Nanobody substitutions against a DUF4254 domain-containing protein

An aspartate on a target helix sits at the centre of this site, with acidic neighbours on one side and a glutamine and small hydrophobic side chains on the other. The target is a DUF4254 domain-containing protein from Gemmatimonadota, possibly a single domain of it, and the binder is a nanobody (VHH). All structures and binding effects here are computed estimates, and only experiments could confirm them.

Target sequence: MAETVGSLADKLSIVELKIYHMQEQADRADADAEFRARCLDRLSVLRAQRDDLAEELTTLLADVASGRVVPKVYRQFKMYNDPQYRAPS

Starting nanobody: DVQLVESGGGLVQAGGSLGLSCAASGTISGRYSVGWYRQAPGKQREMVATSTSNGRTRYADSAKGRFTISRDNAKNTVYLQMNSLKPEDTAVYYCNYIIFYDYLYGEQYWGQGTQVTVSS

Structure prediction before any mutation:
């Protein structure tokens, strides 16, 4: 499935926020060893996902810059697929 | 449902070489990263080498120049070639797959471990 620059950037932001939150949980003073271990396990997966998303975004940006891919800005989202945007009042 | 099959561990003399492999069962139709980790008795498990889905590798300082991770995506198999082995490399070695089922969901899989023992 082909992604757009915007959709990859949005997903990367979501994963970065999950990493930030999970790191906060792992760093809690009241976290016992079992909870910390679960947090670290989840962080391993999240960081791998972040790295994979970042690599895909980097590749797509290179393809856009070289002209191999036309930027999806003109073909990307229907407005109803992004609930933040409504018809202007 | 992914099962990992590790092989290649054993006893080797210091200075020797050993190759580990880890095959994932079934078809993996998504992207995945792979890695090798090790744990000596009484110590925490540590990263030895990892490879991203695009093949970018990373190595622990203790492994650089001696160990090489590689992967065969057609066979869903990851390898660790270990050269110039030292007694300090003695540990249980675990393979690791992280499979990306979608951009926001992945799961981590571990092998059962294979013992590597380096005698002096």
């Amino acid at each position: 499935m082909a992604e757009t620059v915007g959709s990859l950037a949005d997903k990367l932001s979501i994963v970065e926020l999950k990493i930030y939150h999970m790191q906060e949980q792992a760093d809690r003073a009241d976290a016992d060893a079992e909870f910390r271990a679960r947090c670290l396990d989840r962080l391993s997966v999240l960081r791998a996902q972040r790295d994979d998303l970042a690599e895909e975004l980097t590749t797509l940006l290179a393809d856009v810059a070289s002209g191999r891919v036309v930027p999806k800005v003109y073909r990307q989202f229907k407005m109803y697929n992004d609930p933040q945007y409504r018809a202007p009042s | 449902d992914v099962q990992l099959v590790e092989s290649g561990g054993g006893l080797v003399q210091a200075g020797g070489s050993l190759g580990l492999s880890c095959a994932a069962s079934g078809t993996i139709s998504g992207r995945y990263s792979v890695g090798w980790y090790r744990q000596a008795p009484g110590k925490q498990r540590e990263m030895v080498a990892t490879s991203t889905s695009n093949g970018r590798t990373r190595y622990a300082d203790s492994a650089k120049g001696r160990f090489t991770i590689s992967r065969d995506n057609a066979k869903n198999t990851v390898y660790l070639q270990m050269n110039s082995l030292k007694p300090e490399d003695t540990a249980v070695y675990y393979c690791n797959y992280i499979i990306f089922y979608d951009y926001l969901y992945g799961e981590q899989y571990w092998g059962q471990g294979t013992q590597v023992t380096v005698s002096s």

Numbering is sequential along each chain and follows no antibody scheme. In the starting design, which is the first lead, that aspartate, target Asp52, meets binder Arg31 in CDR1, Ser53 in CDR2 and Phe100 in CDR3. CDR2 also reaches target Glu55, while CDR3 lies along the helix from Asp41 to Glu56 and extends to target Lys11 and Ile14. Every substitution below is in the binder.

Step 1. Arg31Ser + Thr52Pro ranks far lower than the current lead. Arg31 rests against target Asp52 and forms a salt bridge with it, which a short, neutral serine cannot do. Binder Thr52 only grazes target Glu55, but proline could distort CDR2. The variant has no reliable placement on the target, and either change may be responsible.

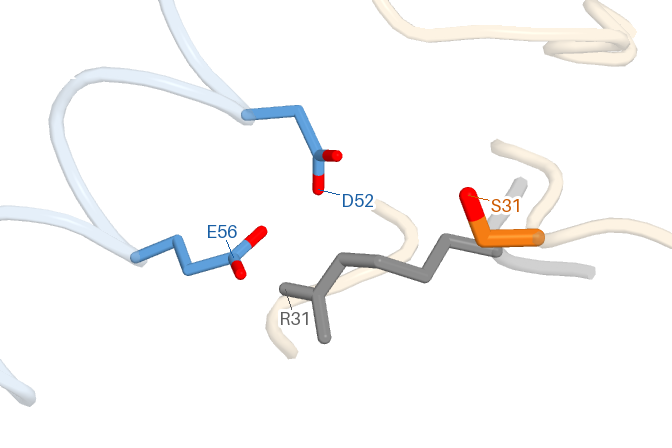
Arg31Ser beside target Asp52 and Glu56, with the old side chain gray, the new one orange and target residues blue. Only one of the repeated predictions is pictured each time, with dashes for its possible hydrogen bonds; the description keeps to bonds found in a majority of the models.

Step 2. Ile98Phe + Tyr103Gln is predicted to be very harmful. Ile98 lies on target Val45 and Ala48. Tyr103 nestles among target Glu3, Leu8, Lys11 and Leu53 and hydrogen-bonds to Glu56. Glutamine gives up that aromatic surface and phenylalanine may crowd the helix, though the new complex is too uncertain to show either effect.

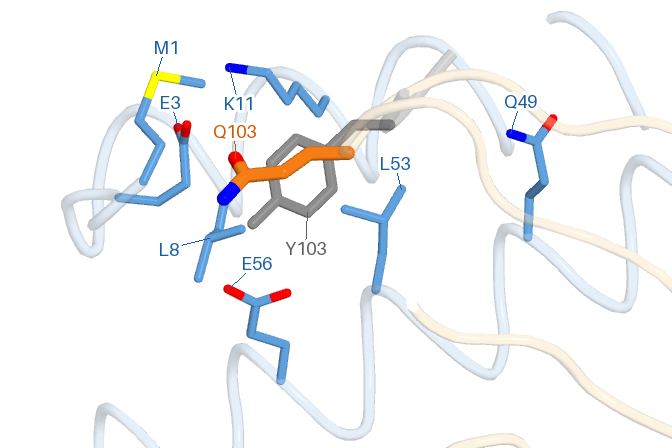
Tyr103Gln laid onto the earlier pose, among target residues including Glu3, Leu8, Lys11, Leu53 and Glu56.

Step 3. Arg31Leu + Arg56Gln scores far below the current lead. The arginines pair with target Asp52 and Glu55, respectively, and both replacements are neutral. No convincing binding mode remains, plausibly because this acidic stretch loses its positive partners.

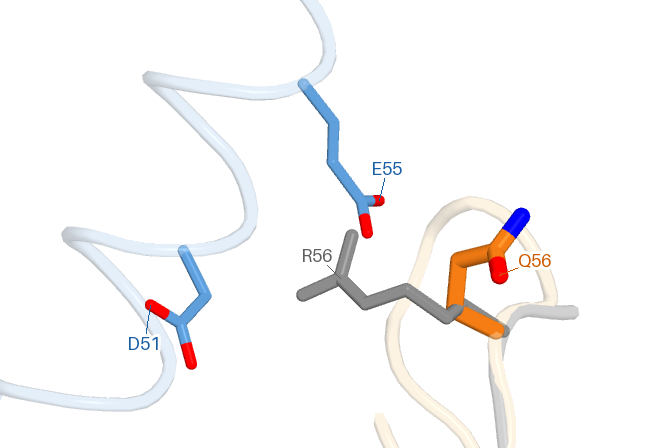
Arg56Gln laid onto the earlier pose, near target Asp51 and Glu55.

Step 4. With Arg56Met + Phe100Tyr, the design ranks much lower. Methionine keeps much of arginine's length but cannot form its salt bridge to target Glu55. Phe100 lies against target Ala48, Gln49 and Asp52, where an added hydroxyl would need room and a polar partner. The variant's position is unresolved, so the two effects cannot be separated.

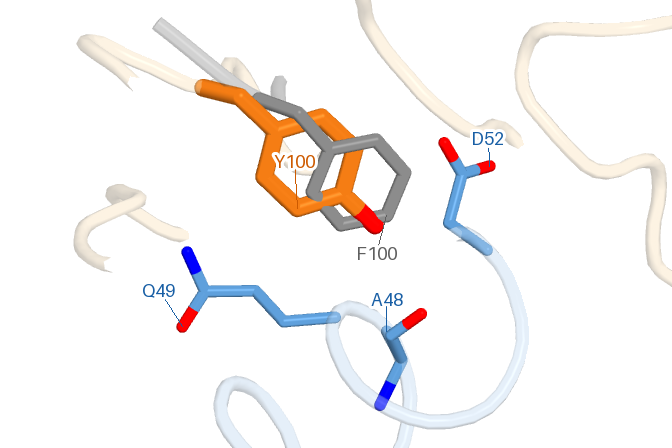
Phe100Tyr with target Ala48, Gln49 and Asp52.

Step 5. Arg31Lys + Gln108Pro is predicted to be harmful. Lysine keeps the charge but only brushes target Asp52 and Glu56, suggesting that the salt bridge depends on arginine's reach and broad guanidinium group. Pro108 stays against target Val45 but lacks glutamine's hydrogen bond to Asp41. Elsewhere, contacts appear with target Leu40, Ser44 and Asp51, while the hydrogen bonds from binder Asn54 to target Glu55 and from binder Asp102 to target Gln49 disappear.

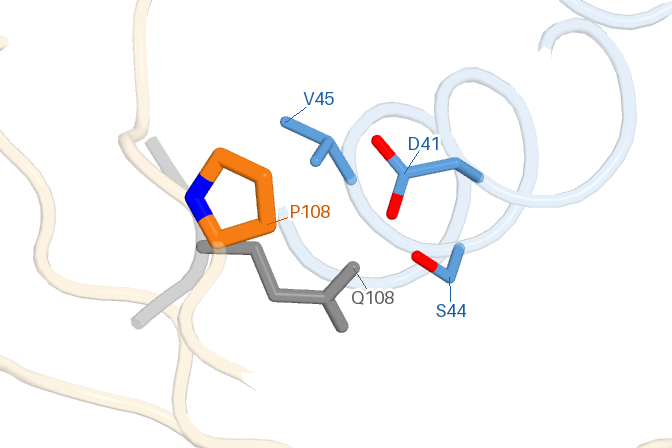
Gln108Pro with target Asp41, Ser44 and Val45.

Step 6. Arg31Ser + Phe100Trp falls far below the current lead. Both original residues touch target Asp52, so the pair alters the centre of the site from two sides. Serine removes the charge, and tryptophan may be too bulky for the space by target Ala48 and Gln49. No dependable pose emerges.

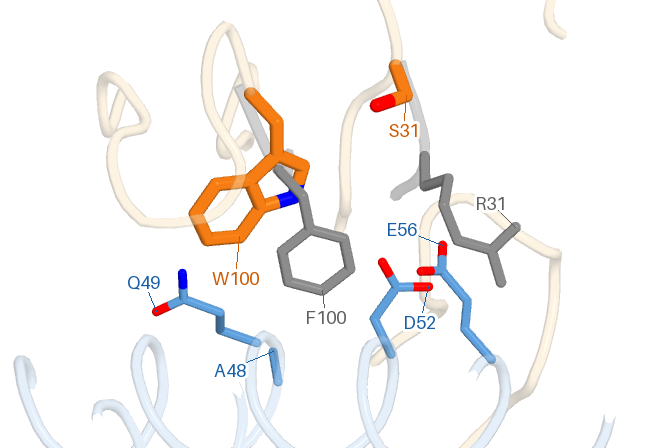
Arg31Ser + Phe100Trp with target Ala48, Gln49, Asp52 and Glu56.

Step 7. For Arg58Val + Phe100Arg, the predicted harm is large. Binder Arg58 has no persistent target contact, which puts suspicion on the loss of the Phe100 ring, although an indirect effect of valine is possible. Even with target Asp52 nearby to attract the new arginine, the nanobody finds no clear placement.

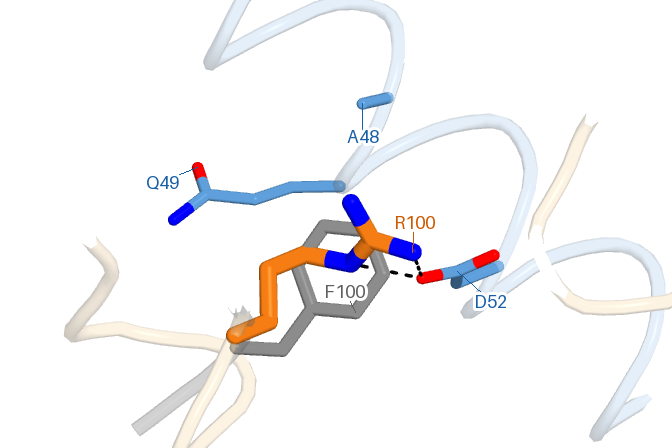
Phe100Arg with target Ala48, Gln49 and Asp52.

Step 8. Ile98Leu + Phe100Ser scores much lower than the current lead. Together, Ile98 and Phe100 cover the target helix from Val45 to Asp52. Leucine stays hydrophobic with different branching, whereas serine leaves most of the ring's space empty. Lost packing is a reasonable explanation, but the modelled complex is too doubtful to confirm it.

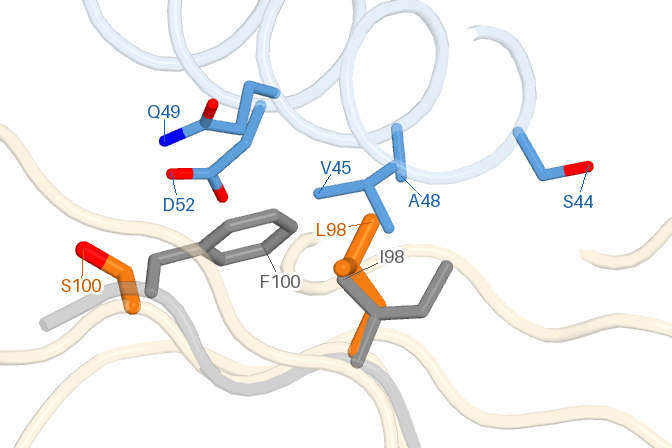
Ile98Leu + Phe100Ser laid onto the earlier pose, along target Ser44, Val45, Ala48, Gln49 and Asp52.

Step 9. Thr52Leu + Phe100Tyr is predicted to be strongly harmful. Binder Thr52 has only a glancing contact with target Glu55 to lose, yet the binding mode becomes undefined. Tyr100 has now fared badly with different partners, which hints that its hydroxyl fits poorly against the helix.

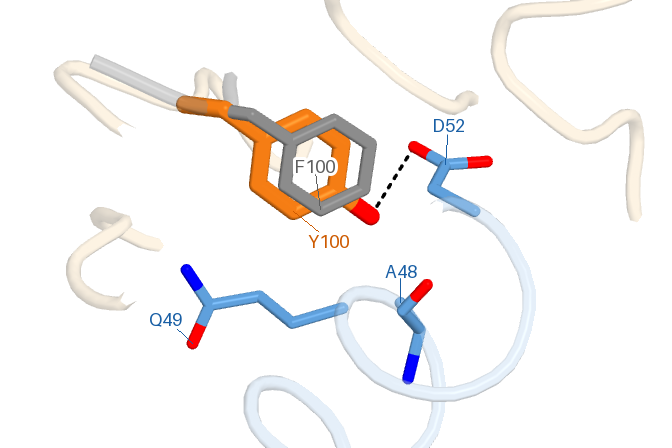
Phe100Tyr beside target Ala48, Gln49 and Asp52.

Step 10. Phe100Tyr + Gln108Pro ranks far lower, and the starting design remains the current lead. Proline cannot supply Gln108's hydrogen bond to target Asp41. However, the Pro108 variant of step 5 keeps a defined pose and this one does not, which again points toward tyrosine disturbing the fit at target Ala48, Gln49 and Asp52.

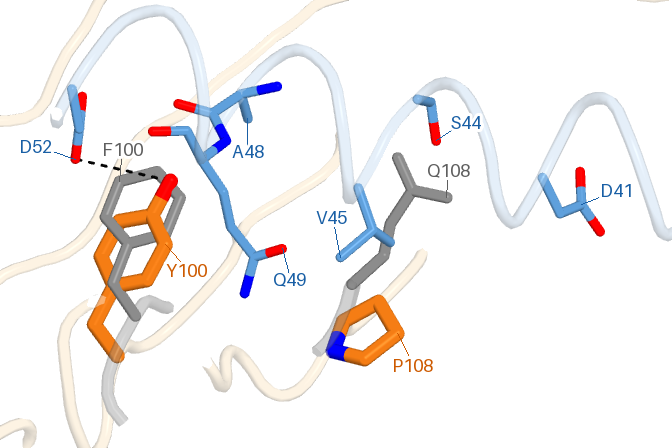
Phe100Tyr + Gln108Pro with target Asp41, Ser44, Val45, Ala48, Gln49 and Asp52.

Step 11. Ile98Lys + Leu104Ala ranks higher, and both substitutions are carried forward in the current lead. Lys98 keeps the contacts with target Val45 and Ala48 and adds Ser44, probably because its long hydrocarbon stem can lie along the helix. Ala104 gives up leucine's packing against target Lys11 and Ile14. The nanobody shifts: Arg31 gains a salt bridge to target Glu56, Phe100 reaches target Val45, and Ser53 adds a backbone hydrogen bond to target Asp52. In exchange, binder Asn54 and Asp102 let go of target Glu55 and Gln49, respectively. The gain may come from this reseating and cannot be assigned to either substitution alone.

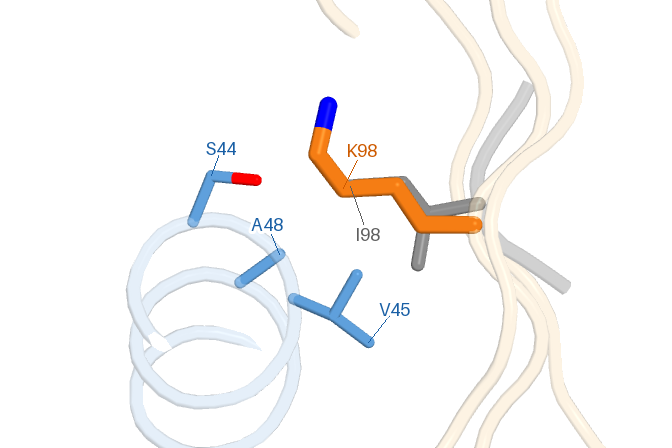
Ile98Lys with target Ser44, Val45 and Ala48.

Step 12. Glu107Ser + Gln108Thr scores far below the current lead. Position 107 only skims target Val45 before and after. Thr108 still hydrogen-bonds to target Asp41, but the shorter side chain no longer rests on Val45. That packing may matter, although so small a change in contacts does not fully explain so large a drop.

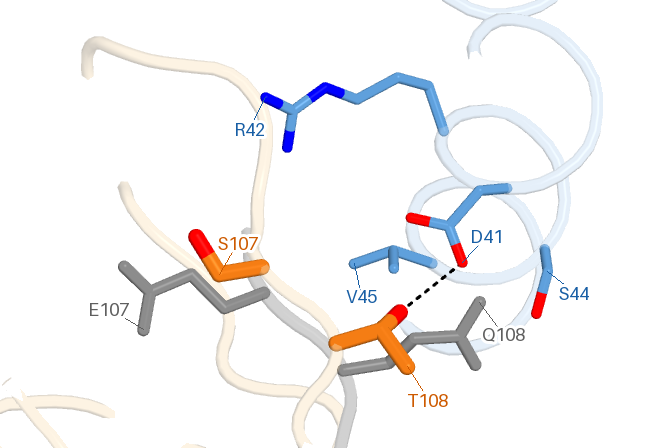
Glu107Ser + Gln108Thr with target Asp41, Arg42, Ser44 and Val45.

Step 13. Thr52Met + Tyr101Glu is predicted to be helpful, and both join the current lead. In the shifted pose, binder Thr52 hydrogen-bonds to target Glu55; methionine trades this for packing against target Asp52. Glu101 keeps tyrosine's backbone hydrogen bond to target Gln49 and adds one to Lys18, whose positive charge may also suit an acidic neighbour. Binder Asp102 gains a backbone hydrogen bond to the same lysine, and Tyr103 settles on target Ile14. At target Asp52, a salt bridge from binder Arg56 appears as the hydrogen bonds from Ser53 vanish. Either substitution, or both, could drive the rearrangement.

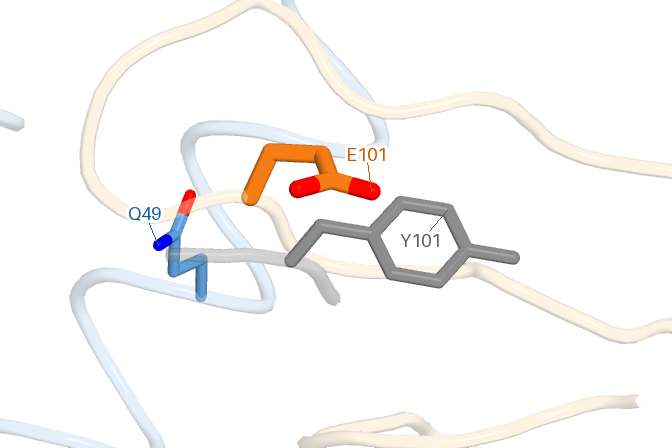
Tyr101Glu with target Gln49.

Step 14. Arg31Gly + Glu101Leu ranks lower than the current lead. Glycine loses the salt bridges to target Asp52 and Glu56 and makes no lasting contact in their place. Leu101 retains the backbone hydrogen bond to target Lys18 but not the one to Gln49. Binder Asp102 also leaves target Lys11, and Tyr103 leaves target Ile14, so the cost may be spread across CDR1 and CDR3.

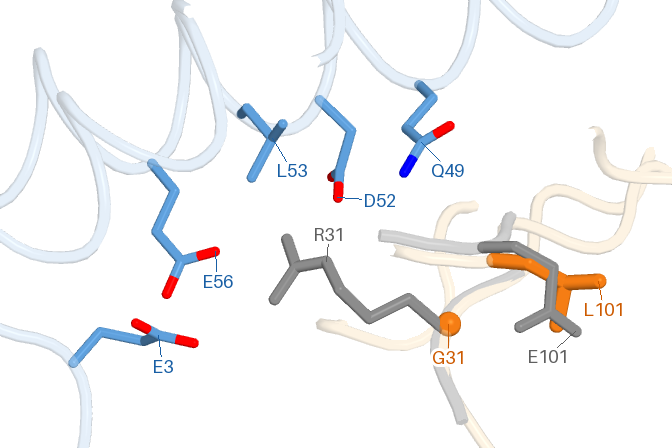
Arg31Gly + Glu101Leu with target Glu3, Gln49, Asp52, Leu53 and Glu56.

Step 15. Lys98Arg + Tyr103Met is predicted to be severely harmful. Arginine preserves the charge, but its wider tip may fit poorly where Lys98 lies along target Ser44, Val45 and Ala48. Methionine removes the ring that touches target Ile14. Without a trustworthy pose, both explanations stay tentative.

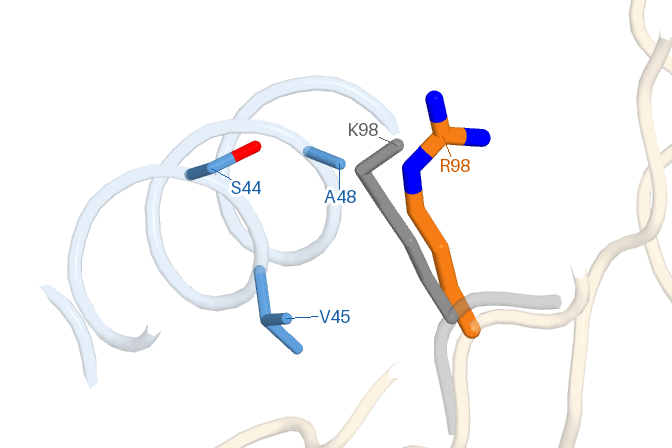
Lys98Arg laid onto the earlier pose, near target Ser44, Val45 and Ala48.

Step 16. Lys98Trp + Asp102Thr scores about level with the current lead and is not carried forward. The nanobody docks differently, with Trp98 against target Gln49 and Leu53 instead of lysine's patch at Ser44, Val45 and Ala48. Thr102 makes a backbone hydrogen bond to target Lys11, replacing aspartate's salt bridge there and its backbone bond to Lys18. The pair appears harmless in this other arrangement, which says little about its fit in the previous one.

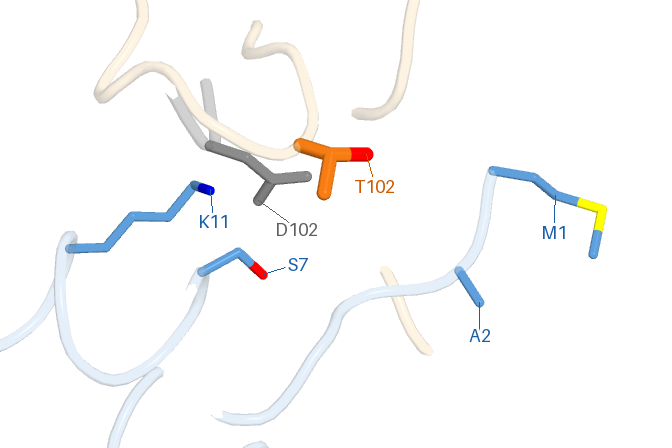
Asp102Thr with the old binder laid onto the new pose, near target Met1, Ala2, Ser7 and Lys11.

The best design overall is the lead from step 13, carrying Thr52Met + Ile98Lys + Tyr101Glu + Leu104Ala. It ranks higher than the start, and its interface is predicted with moderate confidence.

Final nanobody: DVQLVESGGGLVQAGGSLGLSCAASGTISGRYSVGWYRQAPGKQREMVATSMSNGRTRYADSAKGRFTISRDNAKNTVYLQMNSLKPEDTAVYYCNYKIFEDYAYGEQYWGQGTQVTVSS

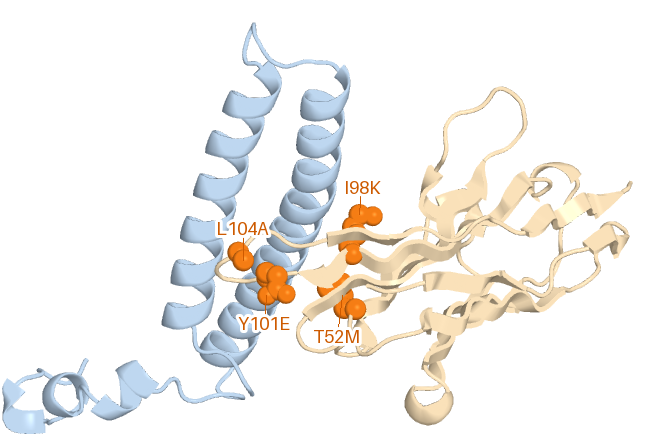
The whole final complex, with the target pale blue, the binder pale orange and side chains that differ from the start as orange spheres.

Because the substitutions all come in pairs, preferences at single positions are inferences. Opposite the target's acidic Asp52, Glu55 and Glu56, the predictions favor arginines at binder positions 31 and 56, with Met52 packing alongside. Along the helix from target Asp41 to Gln49, they favor close-fitting side chains: phenylalanine at 100, a slender lysine at 98 (tested together with a small alanine at 104), and a glutamine at 108 that both packs and hydrogen-bonds.

Near target Lys11 and Lys18, the favored CDR3 is acidic, with Asp102 supplying a salt bridge and positions 101, 102 and 104 making backbone hydrogen bonds. Aromatic rings complete this side, Tyr103 on target Ile14 and the unvaried Tyr105 against target Lys18, Met22, Arg42 and Leu46.

The predictions argue most consistently against replacing binder Phe100, even with another aromatic residue, or Arg31, even with lysine. Every variant that gives up Arg56, Tyr103 or Gln108 also ranks lower.